# A nanobody against the helix-and-loop surface of BglJ

A leucine on a helix of BglJ, a DNA-binding transcriptional activator, lay within reach of all three CDR loops of the starting nanobody. The structures and outcomes described here came from computation, and none was measured.

Target sequence, possibly a single domain: MENRIAKGNVALIEKCVMSSIGMKSLFDAFPDCQYKLHIFPTQSAFQKAMLSTPFSVVIFSLSAMREDRRMGLAYLAELAVNFPRVRRLVIADDDAEARLIDSLSPSPLDGVLSKASSLAQFAGKALFIIEQ

Starting nanobody: QVQLQESGGGLVQAGGSLRLSCAVSGSSISDMIMGWYRQAPGKQREFVASITTNGSTDYRDSVKGRFTISRDNAKNTVYLQMNSLKPEDTAVYYCNALKASETGEKPFTSYWGQGTQVTVSS

In silico complex, binder last:
């Protein structure tokens, strides 16, 4: 078996249309990418998809987390309990915000990414976190 | 309301086979992720296998190729076929169901069976 189901799916929870288009464009720029991006504008859509699609990574935009009162640290901890093999990441709007979130201890997150990073830095950090 | 009842455990010699069943009542499994976990004495509960609503499966590395999870939505039952059993497979096996939560603070609701003992003798 050369193909494993989980290695191909990444969920992004992002409400902002422009950020969603930008992220999709970044994924499309990597022709060798082994991961398929799925974008969900709501927590409800994401939760429904989790029941059928085996995700290896779930990425929450910080802005989506701020707007949905249920998507806090407790929610992320519940995901860790129920889907311990799925990596949980947050995308912050800039490097300073990303460093602040990354400094939390203890953390329910496997990593923090920044929209301000270069394409190469973003992809490199994301792949490093996913592959651990 | 939702209840999970495991069966099919027992004592078996190394190299043998067992088939575990988990019958679910109180709700349809068609919208649930079904799974099997196990716990040996003095150890933490560990993942064994899972199957999504559309039939995608995942396995702990140590059981891959020996164990097969399957679901029968018409009978509201999930199975674990265990072949080439080893003494290290000895544990209580628990059925697990995971359903999306529509209300409350939790994103998912988890249901557990009471477990069935599997003992593999050398």
């Amino acid at each position: 078996m050369e193909n494993r189901i989980a290695k191909g799916n990444v969920a992004l929870i992002e409400k902002c249309v422009m950020s969603s288009i930008g992220m999709k464009s970044l994924f499309d720029a990597f022709p060798d990418c082994q991961y398929k991006l799925h974008i969900f504008p709501t927590q409800s859509a994401f939760q429904k998809a989790m029941l059928s699609t085996p995700f290896s990574v779930v990425i929450f935009s910080l802005s989506a987390m701020r707007e949905d009162r249920r998507m806090g640290l407790a929610y992320l901890a519940e995901l860790a309990v129920n889907f311990p093999r799925v990596r949980r990441l947050v995308i912050a709007d800039d490097d300073a915000e990303a460093r602040l979130i990354d400094s939390l201890s203890p953390s329910p997150l496997d990593g923090v990414l920044s929209k301000a990073s270069s394409l190469a830095q973003f992809a490199g950090k994301a792949l490093f976190i996913i592959e651990q | 309301q939702v209840q999970l009842q495991e069966s099919g455990g027992g004592l078996v010699q190394a190299g043998g086979s067992l088939r575990l069943s988990c019958a679910v009542s109180g709700s349809s499994i068609s919208d649930m992720i079904m799974g099997w976990y196990r716990q040996a004495p003095g150890k933490q509960r560990e993942f064994v296998a899972s199957i999504t609503t559309n039939g995608s499966t995942d396995y702990r590395d140590s059981v891959k190729g020996r164990f097969t999870i399957s679901r029968d939505n018409a009978k509201n039952t999930v199975y674990l076929q265990m072949n080439s059993l080893k003494p290290e497979d000895t544990a209580v096996y628990y059925c697990n169901a995971l359903k999306a939560s529509e209300t409350g603070e939790k994103p998912f609701t988890s249901y557990w069976g009471q477990g069935t003992q599997v003992t593999v003798s050398s």

Numbering runs sequentially along each chain, without an antibody scheme. That leucine, target Leu51, formed a hydrophobic patch with Met50, Leu79 and Phe83, while target Pro54 and Arg85 lay in loops facing the binder's CDR2. Every change was made in the binder, and each mutant was compared with the template, meaning the best design up to that point.

## The CDR2 edge

According to the prediction, Thr52→Ser + Asp58→Glu made the binder about as good at holding the target as before. The new serine kept the hydrogen bond to the backbone of target Ser52. Glu58 stayed negative but gave up the salt bridge to target Arg85 and rested against Pro54.

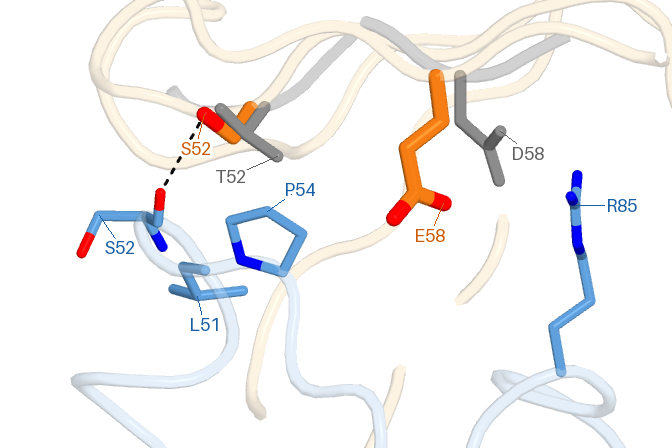
Thr52→Ser + Asp58→Glu near target Leu51, Ser52, Pro54 and Arg85, with old side chains gray, new ones orange and target residues blue. These views use one predicted model apiece and draw its polar contacts as dashes; the discussion ignores those that don't recur across predictions.

For Thr57→Trp, predicted binding stayed near the template's. This CDR2 threonine had no lasting contact, and the larger indole reached target Asn3, outside the main site, to no evident benefit.

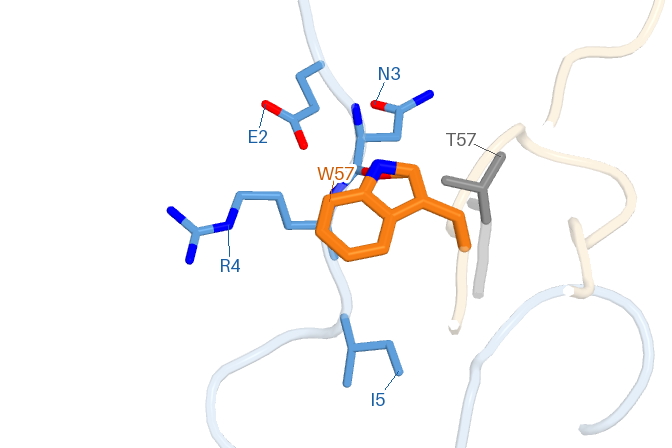
Thr57→Trp beside target Glu2, Asn3, Arg4 and Ile5.

With Asp58→Trp, the modelled interaction was undermined. The ring lay against target Pro54 and Arg85, but the salt bridge was gone. Since glutamate had been tolerated without that bridge, negative charge near the arginine may have mattered more than the exact pairing.

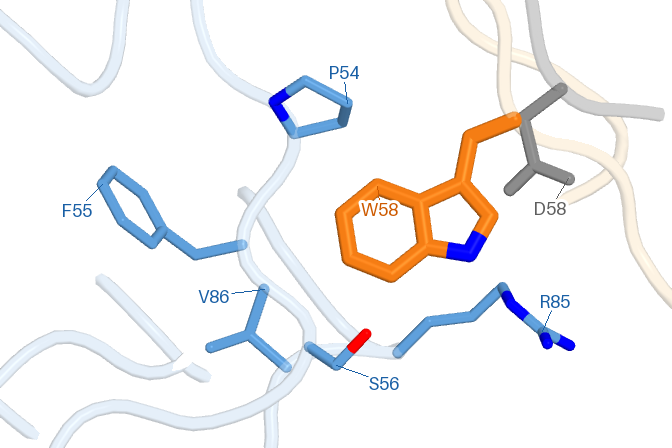
Asp58→Trp with target Pro54, Phe55, Arg85 and Val86.

## The hydrophobic patch and its surroundings

Predicted binding by the Asp31→Asn + Phe108→Tyr mutant resembled the template's. The pose, however, differed. In CDR3, Phe108 had touched target Gln47, Met50, Leu51, Leu79 and Phe83. Tyr108 kept Met50 and Phe83, met Pro54, Phe55 and Val86, and hydrogen-bonded to the target backbone at Thr53 and Phe55, perhaps because its hydroxyl needed polar partners. In CDR1, residue 31 lost a faint contact with target Leu51.

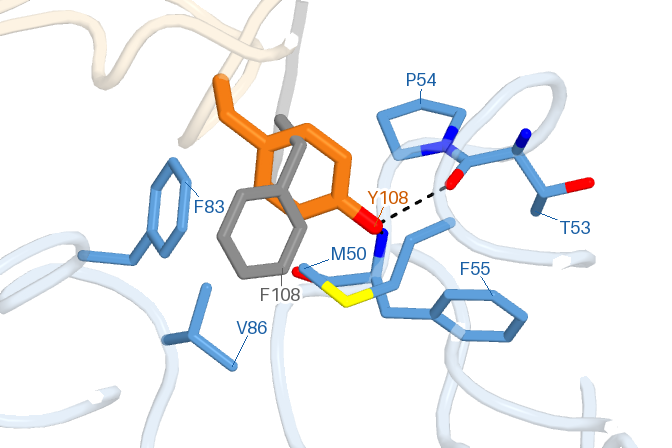
Phe108→Tyr near target Met50, Pro54, Phe55 and Phe83, with the old binder laid onto the new pose.

The prediction had Thr53→Ser + Phe108→Arg making the binder far worse at holding the target. No reliable pose emerged. Placing a charge in the hydrophobic patch was the likelier cause, although binder Thr53 had also gripped target Leu51 through hydrogen bonds and side-chain contact.

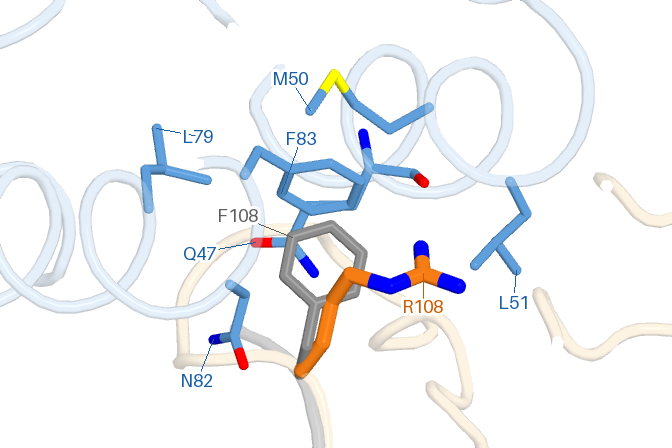
Phe108→Arg, laid onto the earlier pose, among target Gln47, Met50, Leu51, Leu79 and Phe83.

For Met32→Lys + Gly104→Ala, predicted binding improved, and this mutant became the template. Neither new side chain, in CDR1 or CDR3, touched the target consistently. Binder Tyr59 gained a backbone hydrogen bond to target Arg85 while other contacts came and went, leaving the gain without a clear explanation.

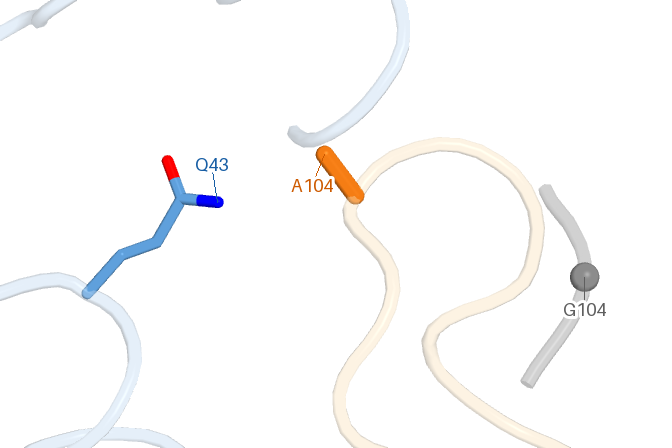
Gly104→Ala near target Gln43, with the old binder laid onto the new pose.

With Asp58→Ser + Glu105→Asn, the computed interaction weakened. Ser58 only grazed target Pro54 and Arg85, and CDR3 residue 105 had no stable contact in either form. Suspicion again fell on the lost charge at 58, although the pair removed another negative charge too.

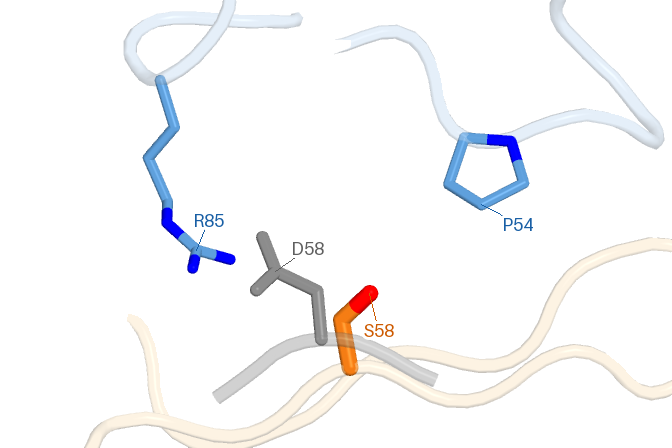
Asp58→Ser facing target Pro54 and Arg85.

## Around target Leu51

Predicted binding by the Ile33→Arg mutant surpassed the template's, and the change was kept. This CDR1 arginine preserved isoleucine's contacts with target Leu51 and Phe83 and added a hydrogen bond to the backbone of Asn82. Its long stem probably covered the patch while its charged tip reached a polar partner. Binder Asp61 also gained a salt bridge to target Arg85.

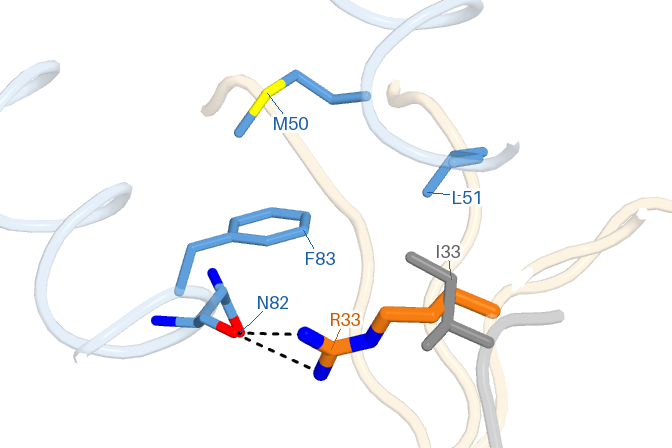
Ile33→Arg with target Met50, Leu51, Asn82 and Phe83.

According to the prediction, Ala104→Asp left the binder's hold much the same. The alanine had by now settled against target Arg70. Aspartate, despite its complementary charge, merely brushed that arginine and formed no salt bridge.

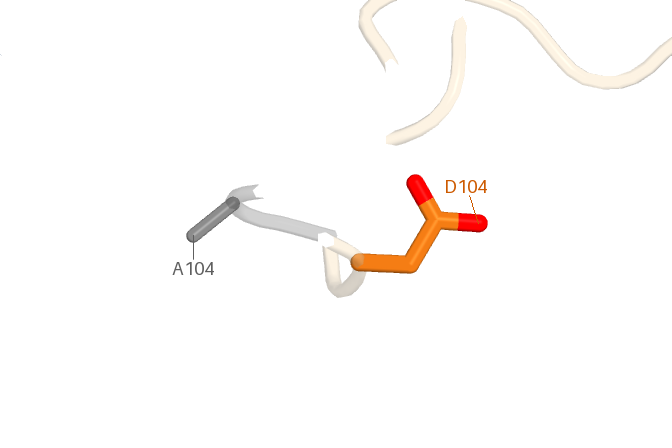
Ala104→Asp, with the old binder laid onto the new pose and no target residue close enough to draw.

For Asn54→Arg + Phe108→Trp, predicted binding rose, and both changes were carried forward. Trp108 kept the phenylalanine's partners, reached target Phe46 and hydrogen-bonded to the backbone of Gln47. In CDR2, Arg54 still touched target Ser52 but lost asparagine's hydrogen bond. The larger ring seemed the likelier contributor, though it was never tested alone.

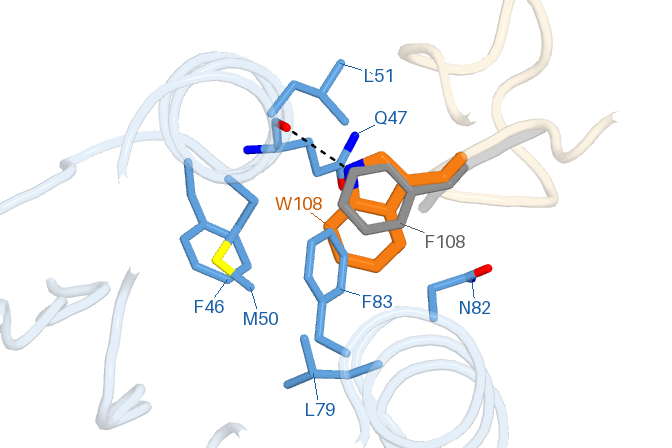
Phe108→Trp among target Phe46, Gln47, Met50, Leu51, Leu79 and Phe83.

With Arg33→Val, the modelled interaction was severely undermined. The binder could no longer be placed reliably. Valine could not supply the hydrogen bond to target Asn82, but neither had the original isoleucine, so it may simply have been too short to cover Leu51 and Phe83.

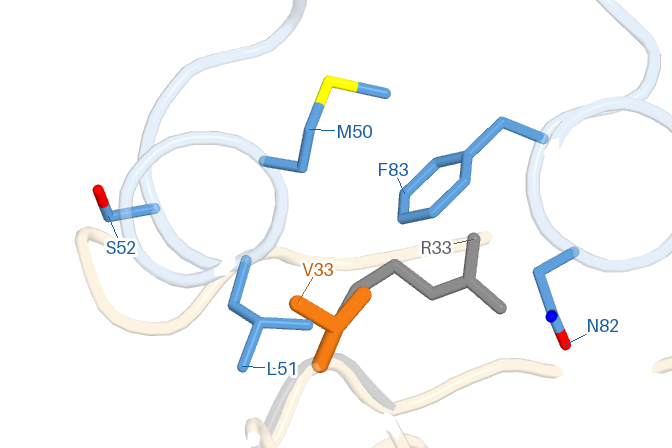
Arg33→Val, laid onto the earlier pose, near target Leu51, Asn82 and Phe83.

Predicted binding by the Ala100→Leu mutant was close to the template's. This CDR3 alanine had skimmed target Lys48 and Leu51, whereas leucine leaned on both and on Gln47. Binder Thr52 lost its contact with Leu51, possibly offsetting the addition.

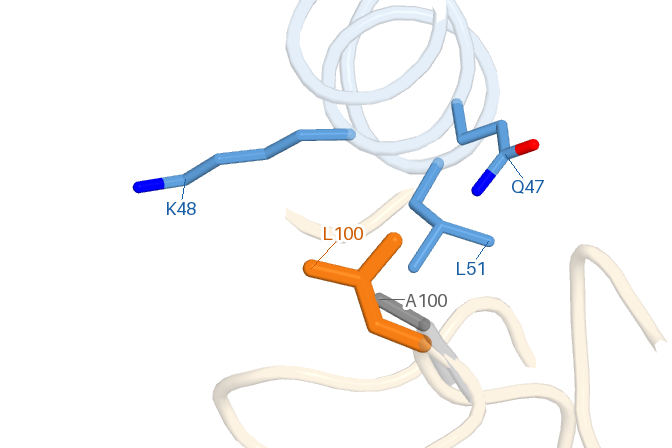
Ala100→Leu beside target Gln47, Lys48 and Leu51.

In the prediction, Thr53→Val made the binder no better or worse at holding the target. The similarly shaped valine kept both the side-chain contact and the backbone-to-backbone hydrogen bond with target Leu51, suggesting that the hydroxyl was dispensable.

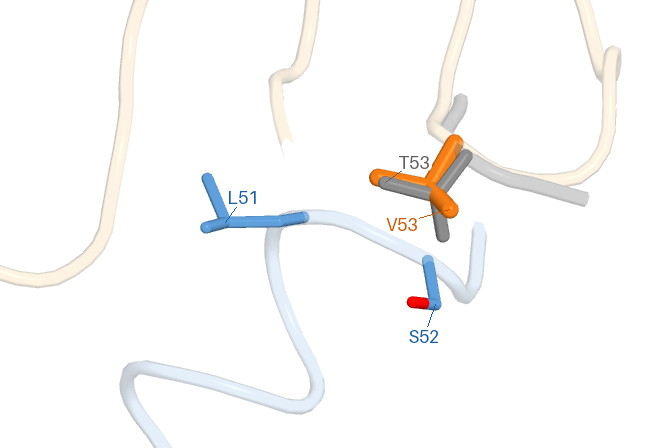
Thr53→Val against target Leu51 and Ser52.

## CDR3 and its neighbours

For Tyr59→Phe + Leu98→Arg, predicted binding deteriorated sharply. The model found no dependable pose. Binder Tyr59 had only lightly touched target Arg85, whereas Leu98 in CDR3 had nestled against Leu51, Asn82 and Phe83. A charge in that largely nonpolar space was the more plausible cause.

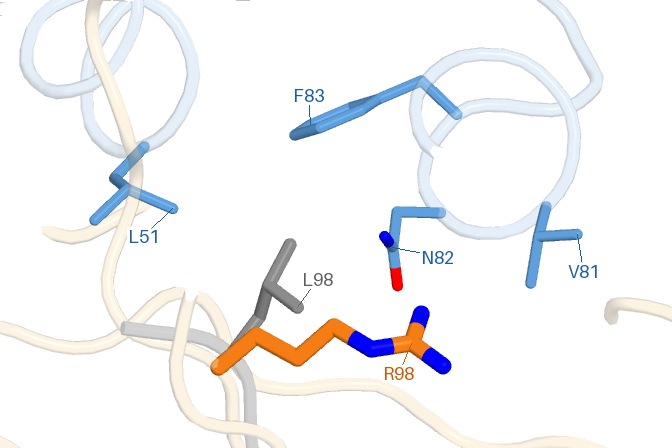
Leu98→Arg, laid onto the earlier pose, near target Leu51, Asn82 and Phe83.

With Arg33→Tyr + Leu98→Ile, the computed interaction was reinforced, giving a new template. Tyr33 covered target Leu51 and Phe83 without the hydrogen bond to Asn82, and Ile98 kept leucine's partners. In the binder framework, Tyr37 gained contact with target Pro84, while the Asp61 salt bridge disappeared. A closer hydrophobic fit was plausible, but neither change could be credited alone.

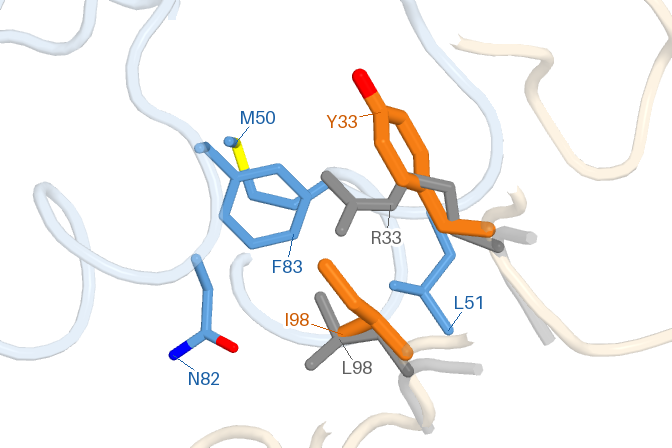
Arg33→Tyr + Leu98→Ile with target Met50, Leu51, Asn82 and Phe83.

Predicted binding by the Ile98→Tyr + Pro107→Leu mutant trailed the template's by a wide margin. No convincing pose remained. Tyrosine may have crowded the space beside target Phe83. Alternatively, losing the rigid proline, which had rested on target Gln47, Tyr75 and Glu78, may have loosened CDR3.

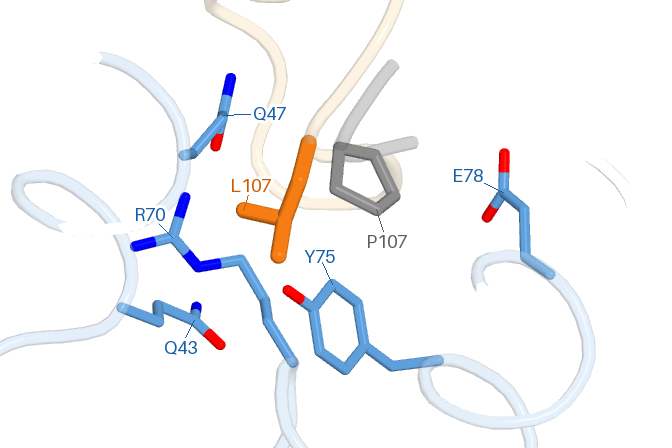
Pro107→Leu near target Gln47, Arg70, Tyr75 and Glu78.

According to the prediction, Ala100→Ser left the binder's hold essentially unchanged. Serine stayed on target Leu51 and traded Lys48 for Gln47. Further along CDR3, new contacts appeared, including a salt bridge from Glu105 to target Arg70, without a net benefit.

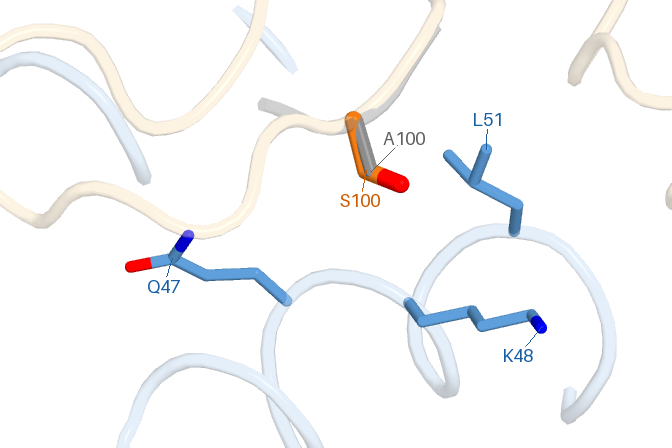
Ala100→Ser beside target Gln47, Lys48 and Leu51.

For Asp58→Gln + Pro107→Tyr, predicted binding fell far below the template's. Gln58 touched target Pro54 but lost the Arg85 salt bridge, although binder Asp61 formed one. Tyr107 made backbone hydrogen bonds to target Gln47 and Glu78, yet binder Thr103 lost its bond to Gln47 and Ala104 left target Tyr75. Both the missing charge and a disturbed loop could have contributed.

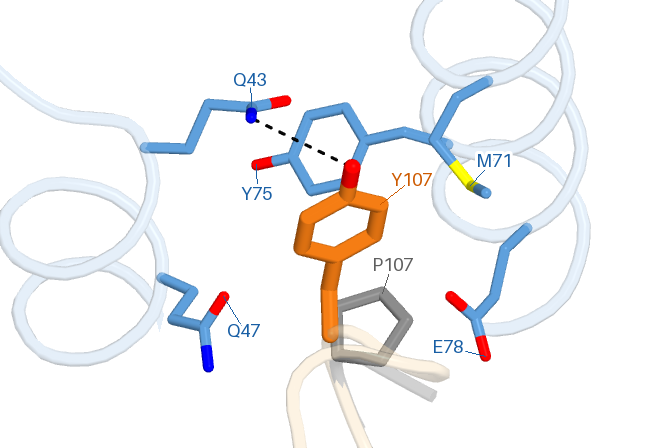
Pro107→Tyr near target Gln47, Met71, Tyr75 and Glu78.

## What the BglJ surface asks of a binder

The best design overall was the template established by Arg33→Tyr + Leu98→Ile. Relative to the start, it carried Met32→Lys + Ile33→Tyr + Asn54→Arg + Leu98→Ile + Gly104→Ala + Phe108→Trp. Its predicted binding was far better, with a confidently modelled interface.

Final nanobody: QVQLQESGGGLVQAGGSLRLSCAVSGSSISDKYMGWYRQAPGKQREFVASITTRGSTDYRDSVKGRFTISRDNAKNTVYLQMNSLKPEDTAVYYCNAIKASETAEKPWTSYWGQGTQVTVSS

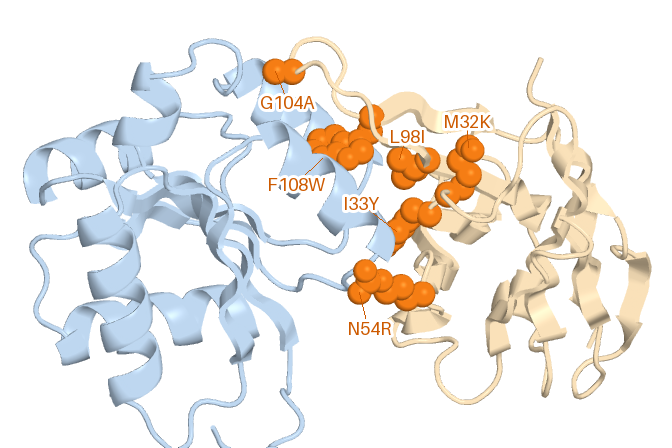
The final complex, with the target pale blue, the binder pale orange and side chains differing from the start as orange spheres.

The predictions favored covering target Leu51 and Phe83 with a large side chain at binder position 33, such as tyrosine or arginine, and leucine or isoleucine at 98. At binder 108 they favored an aromatic ring, with tryptophan reaching target Phe46, Met50 and Leu79 in the best design. Around this core, they favored a negative charge at binder 58 near target Arg85, proline at 107 against target Tyr75 and Glu78, and threonine or valine at 53, bonded to the backbone of target Leu51.

They disfavored valine at binder 33 and uncharged replacements at 58. Arginine at 98 or 108, tyrosine at 98 and replacements for Pro107 also looked unfavorable, though these were seen only in paired changes. At binder 57 and 100, extra contact brought no predicted gain.